Side-chain variants of a minibinder against a MazG domain protein

The target is a protein from Pseudomonadota that contains the putative catalytic core domain of the NTP pyrophosphohydrolase MazG. The site is mainly a helical surface near the C-terminal end of the sequence shown, with some residues from near the N-terminus alongside. All structures and binding effects described here are computed, not measured.

Target sequence: MINNEQHNTPVSVTPTDSFQSCVQPWMMACFGAKISADGAERNHRFLEESLELVQACGCTASEAHQLVDYVYGRPVGERAQEVGGVMVTLAALCLAQGLDMQAAGEMELARIWTKVEAIRAKQAAKPKHSPLPAAIPQMAPGSTP

Starting 63-residue minibinder: VRLSASSLDFLRLFLEYGQDGNAAFEATLARFFARRGHAELFAEIAELNRRGEFSEAVIERYA

Co-folded model of the target and the binder:
């Protein structure tokens, strides 16, 4: 058989080929395991980028605030199901905007590999905590107010 | 061969950053082209780039 295998023995649907698995090395290069696994940080970065996307597509701040109230006024959904909903609705937004979702994601992954050292420098420069200059609020954990 | 608009954008990104010695960046581009059946095309472009012969004129051949 003439080299119908591109690089080696391609196996469809292997986890090592997924976009998700390709993101992990970049996360480790920029942040390391602790920050990469920080749930609040992951929520904040994802939400910020999601808002920037819909802002670029014409969503107003007023619409975003109304949606926050709507979502947080309803019961909490199941995480895996909500991930699926995010994927479906992102694809639909891309279709409406004439964007290729997969290519856009791969372009951004390639681009941010050029940013690793800048991101590491910015991360190293961040304060370890937010100092509160007021005499009262900056109490040690485990202290009674 | 004519490449998609997305693939041409990747080549322009490679033109901008491909001389930085960033192996992970280059591997990411190689993976994109391999998934689209263009692994040999990108390997040739990467070789041209190593020789300082990759340019917008090369990209235009695929537009």
């Amino acid at each position: 058989m003439i080299n119908n295998e591109q690089h080696n023995t391609p196996v469809s649907v292997t986890p090592t080929d997924s976009f998700q698995s390709c993101v992990q090395p970049w996360m480790m290069a920029c942040f390391g395991a602790k920050i990469s696994a920080d749930g609040a940080e992951r929520n904040h970065r994802f939400l910020e980028e999601s808002l920037e996307l819909v802002q670029a597509c014409g969503c107003t701040a007023s619409e975003a605030h109304q949606l926050v109230d709507y979502v947080y006024g309803r019961p909490v959904g199941e995480r895996a199901q909500e991930v699926g909903g995010v994927m479906v609705t992102l694809a639909a937004l891309c279709l409406a905007q004439g964007l290729d979702m997969q290519a856009a994601g791969e372009m951004e992954l390639a681009r941010i590999w050029t940013k690793v050292e800048a991101i590491r420098a910015k991360q190293a420069a961040k304060p370890k905590h937010s100092p509160l200059p007021a005499a009262i609020p900056q109490m040690a954990p485990g202290s009674t107010p | 061969v004519r490449l998609s608009a997305s693939s041409l954008d990747f080549l322009r990104l490679f033109l901008e950053y491909g001389q930085d010695g960033n192996a992970a960046f280059e591997a990411t581009l190689a993976r994109f082209f391999a998934r689209r059946g263009h692994a040999e095309l990108f390997a040739e472009i990467a070789e041209l780039n190593r020789r300082g012969e990759f340019s917008e004129a090369v990209i235009e051949r695929y537009a």

In the starting model, binder helices 1 and 2 and the loop between them meet the target from Glu106 to Thr114. Each variant is made from the best design so far, the incumbent, and compared with it.

Asp9Met, in helix 1, is predicted to destabilize the complex. The aspartate only grazes target Met107. Methionine offers a longer, nonpolar partner for that residue, but the variant has no reliable bound model, so contacts cannot explain the result.

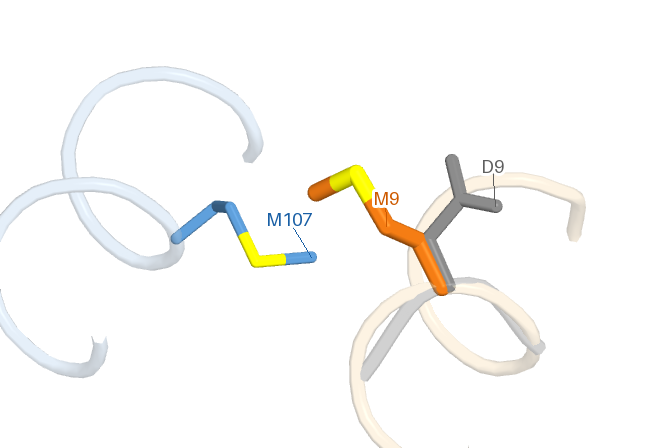
Asp9Met beside target Met107, with the old side chain in gray, the new one in orange and the target in blue. Only one of the repeated predictions is pictured each time, with dashes for its possible hydrogen bonds; only those that persist from model to model count as bonds in the text.

Tyr17Ser, further along helix 1, is disfavored by the calculation. The tyrosine rests against target Thr114, and with serine the binder cannot be placed with confidence. Serine is probably too short to cover the same surface.

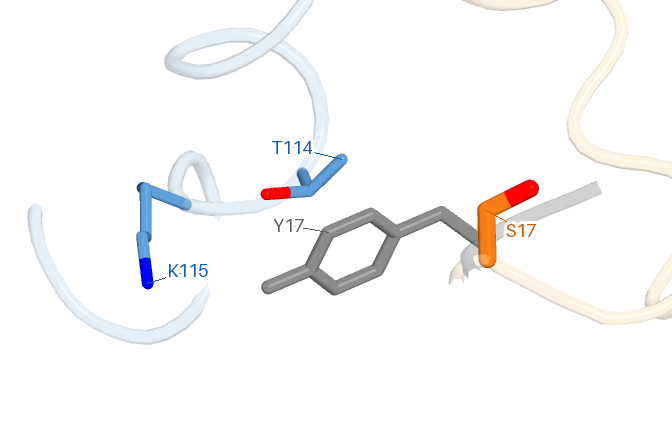
Tyr17Ser with target Thr114 and Lys115.

Thr28Lys, in helix 2, is expected to hurt. Threonine fits against target Leu109 and Ala110 while hydrogen bonding to Trp113. The lysine variant has no dependable pose, plausibly because a long, charged side chain suits neither the tight space nor the hydrogen bond geometry.

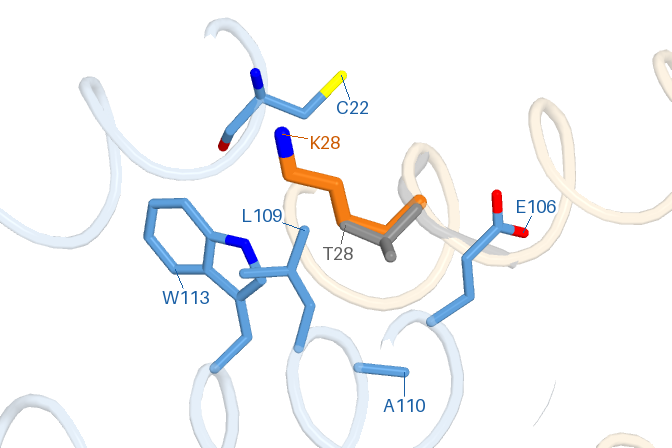
Thr28Lys with target Leu109, Ala110 and Trp113.

Asp9Val is inferior by the score. It puts a branched, nonpolar group at the fringe of target Met107, and the binding mode becomes uncertain. Together with the methionine result, this suggests that hydrophobicity alone gains nothing here.

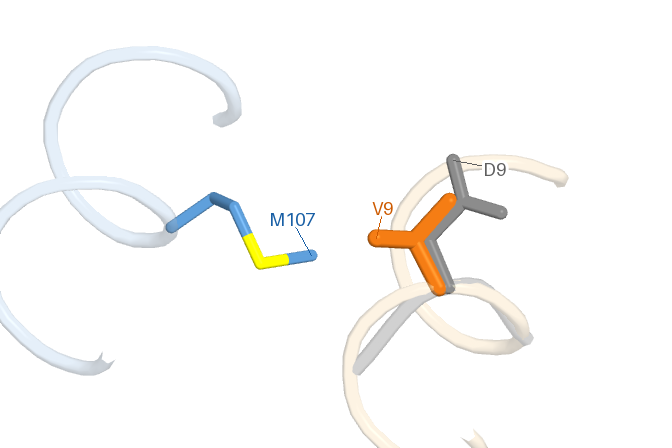
Asp9Val beside target Met107.

With Phe25Thr, in helix 2, the design is predicted to bind more weakly. The ring covers target Ala110 and Thr114, whereas the threonine variant yields no convincing complex. A short, polar side chain may lack the reach and nonpolar surface this patch needs.

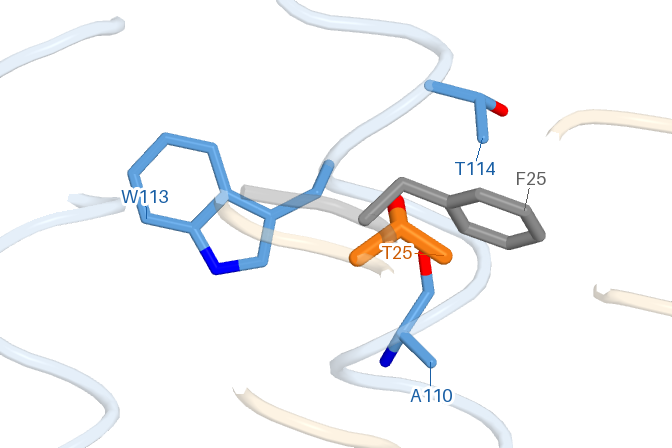
Phe25Thr with target Ala110, Trp113 and Thr114.

Leu13Trp, in helix 1, is predicted to destabilize the complex. Leucine nestles among target Met107, Ala110 and Arg111. The much larger indole may not fit there, although the variant's placement is too uncertain to show a clash.

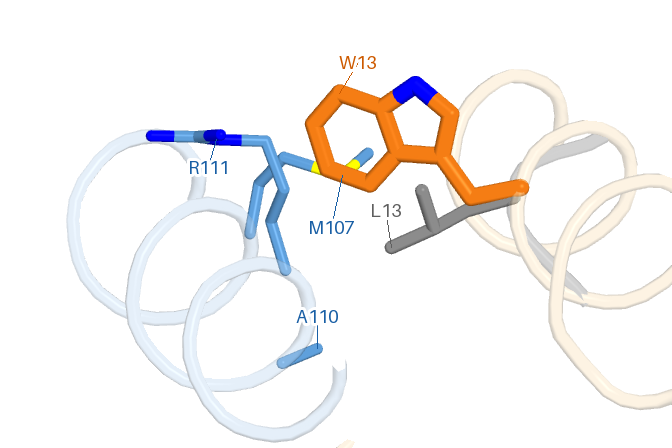
Leu13Trp with target Met107, Ala110 and Arg111.

Phe10Ala, also in helix 1, is strongly favored by the calculation and gives the new incumbent. Phenylalanine touches target Glu106 and Met107, while alanine keeps only Met107. Elsewhere, binder Leu29 gains contact with target Ala110, binder Phe32 with Met107, and binder Arg36 with Ala103. The ring probably acts as a wedge whose removal lets helix 2 settle onto the target.

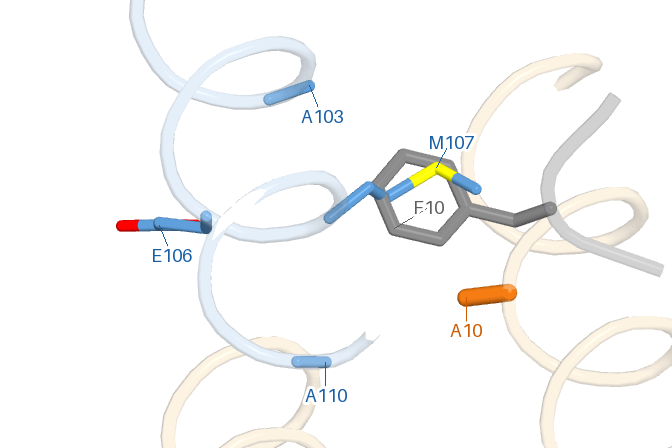
Phe10Ala with target Ala103, Glu106, Met107 and Ala110.

Arg35Gln, in helix 2, is expected to hurt. Arginine forms a salt bridge with target Glu106 and a hydrogen bond to the Asp17 backbone. Glutamine instead lies against target Pro15 and bonds to its backbone. The binder shifts, and its Arg36 also loses a salt bridge to Glu106. New contacts with target Val11, Thr14 and Asp17 apparently do not repay the lost charge pairing.

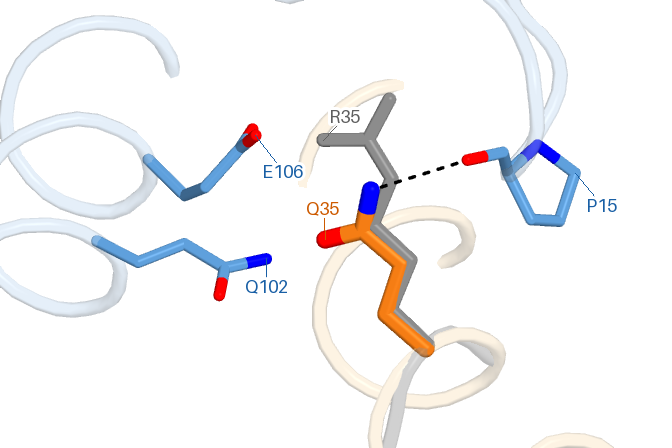
Arg35Gln with target Pro15, Gln102 and Glu106.

Asn22Ser, in the loop between helices 1 and 2, is far inferior by the score. Asparagine hydrogen bonds to the backbone of target Trp113, a residue that serine scarcely reaches. Both side chains are polar, so length and geometry seem to be what matter.

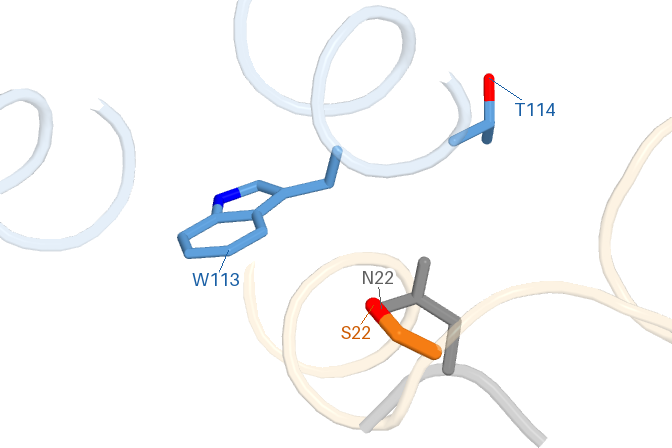
Asn22Ser with target Trp113 and Thr114.

With Arg36Gln, in helix 2, the design is predicted to bind much more weakly. Arginine lies against target Ala103 and pairs with Glu106, while neutral glutamine only brushes Asp100 and Ala103. The binder moves, and its Asn22 loses the bond to target Trp113. Binder Arg31 picks up a salt bridge to Glu106, but this seems a poor substitute.

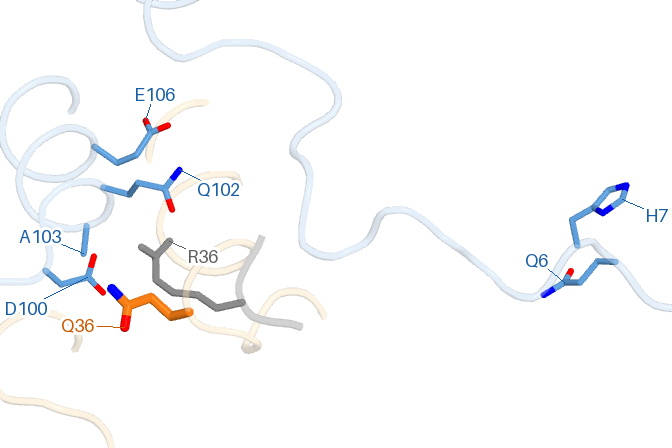
Arg36Gln with target Asp100, Ala103 and Glu106.

Glu40Gln, in helix 3, leaves predicted binding essentially unchanged and is not carried forward. Neither side chain makes a lasting contact with the target, which probably explains why removing the charge matters so little.

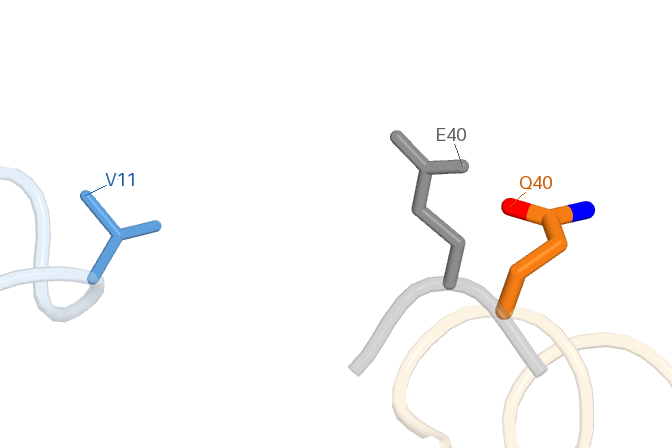
Glu40Gln with target Val11.

Arg31Ile, in helix 2, is about level with the incumbent by the score and is not kept. Contact with target Cys22 gives way to packing against Val13, Thr14 and Pro15, and binder Ala34 and Arg35 also engage Pro15. The exchange appears to be an even one, so added contacts need not mean a better design.

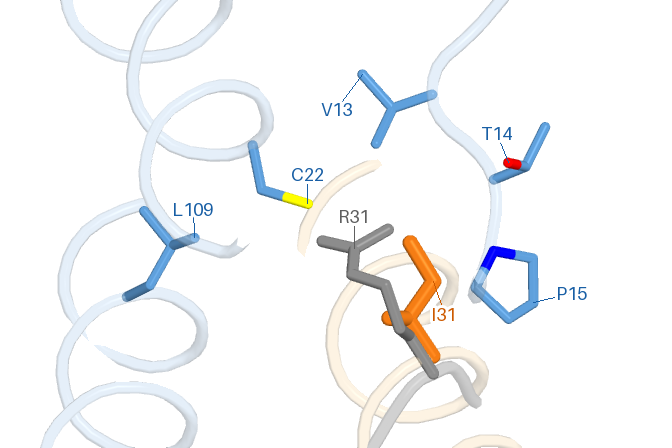
Arg31Ile with target Val13, Thr14, Pro15 and Cys22.

Phe25Met is predicted to stabilize the complex and joins Phe10Ala in the incumbent. Methionine retains the contacts with target Ala110 and Thr114 as the binder repositions. Binder Tyr17 moves from target Thr114 to Arg111, binder Asn22 closes against Trp113, and binder Arg35 bonds to the Pro15 backbone, while binder Arg36 leaves Ala103. Methionine may supply the nonpolar reach that threonine lacks, with more flexibility than a ring.

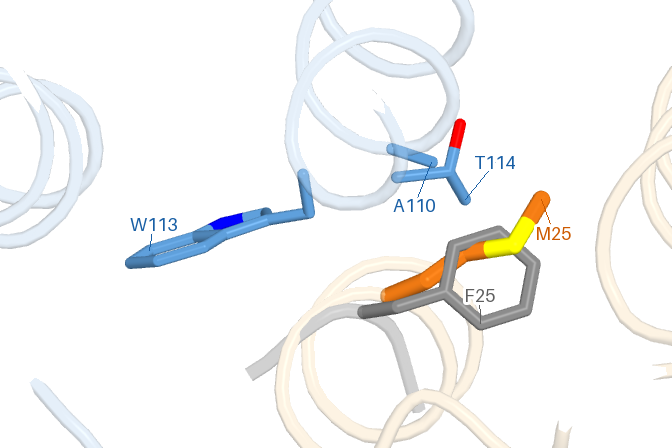
Phe25Met with target Ala110, Trp113 and Thr114.

Phe32Trp, in helix 2, is heavily disfavored by the calculation. Phenylalanine sits against target Ala103, Glu106 and Met107, and with tryptophan no trustworthy bound arrangement emerges. The space likely accommodates a single ring but not a fused pair.

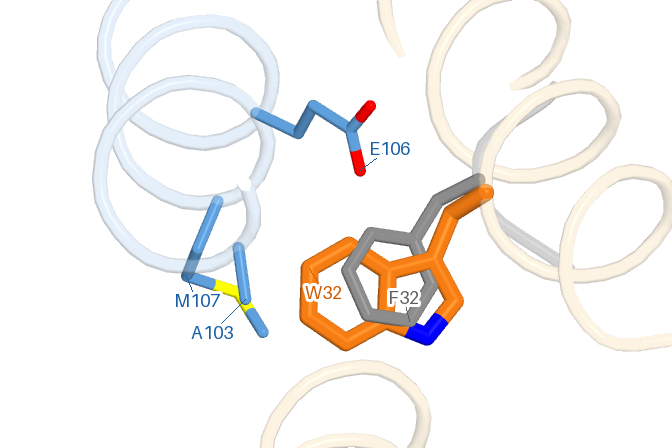
Phe32Trp with target Ala103, Glu106 and Met107.

Leu13Gln is expected to hurt considerably. Glutamine keeps leucine's contacts with target Met107 and Arg111 and adds a hydrogen bond to the Met107 backbone, but binder Asn22 loses its packing against target Trp113. Stripping water from the amide may cost more than the new bond returns. With the tryptophan result, this points to a need for a medium-sized nonpolar residue.

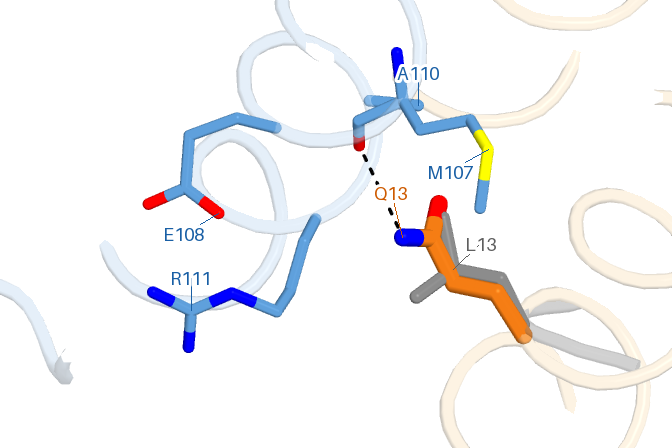
Leu13Gln with target Met107, Ala110 and Arg111.

With Ala24Gln, in helix 2, the design is predicted to bind more tightly and becomes the incumbent. Both residues lie against target Trp113. The longer glutamine may cover more of the indole, but the unchanged contacts do not establish the reason.

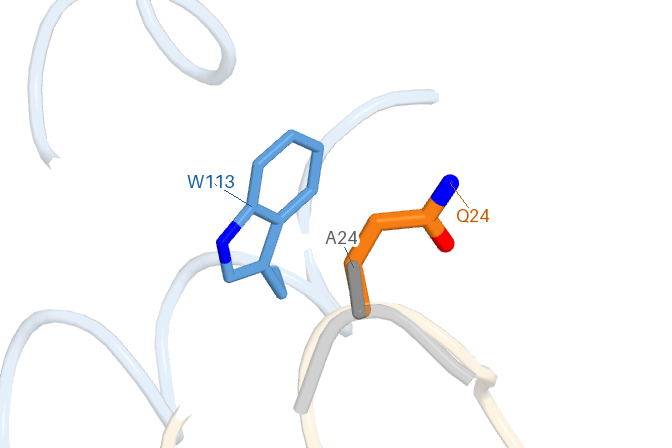
Ala24Gln beside target Trp113.

The best design overall is Phe10Ala/Ala24Gln/Phe25Met. It is far superior to the start by the score, and its interface is modelled with confidence.

Final sequence: VRLSASSLDALRLFLEYGQDGNAQMEATLARFFARRGHAELFAEIAELNRRGEFSEAVIERYA

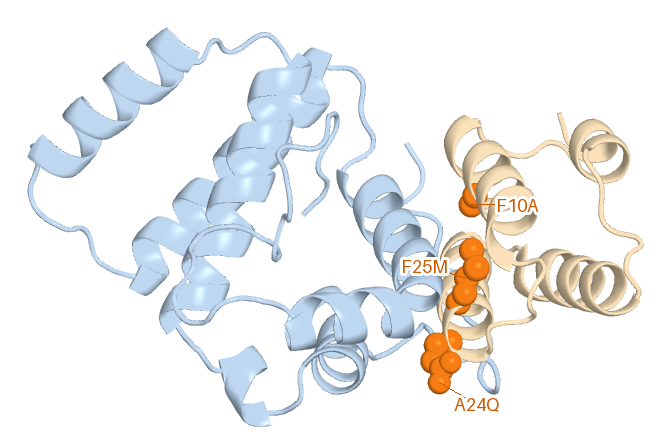
The final complex, with the target in pale blue, the binder in pale orange and the side chains that differ from the start as orange spheres.

The predictions favor a binder that fits closely against target Met107 and Ala110, with nonpolar side chains of carefully matched size. On the binder, that means a small residue at position 10, leucine at 13, flexible methionine at 25 and phenylalanine at 32, with tyrosine preferred to serine at 17. Around target Trp113, they favor binder Asn22 and Thr28 for hydrogen bonding and Gln24 for packing. At target Glu106, they favor salt bridges from both binder Arg35 and Arg36.

Binder positions 31 and 40 tolerate the substitutions tried. The calculations argue against phenylalanine at 10, tryptophan at 13 or 32, lysine at 28, glutamine at 13, and methionine or valine at 9. They also disfavor short polar replacements at 17, 22 or 25, and neutralizing either arginine that pairs with target Glu106.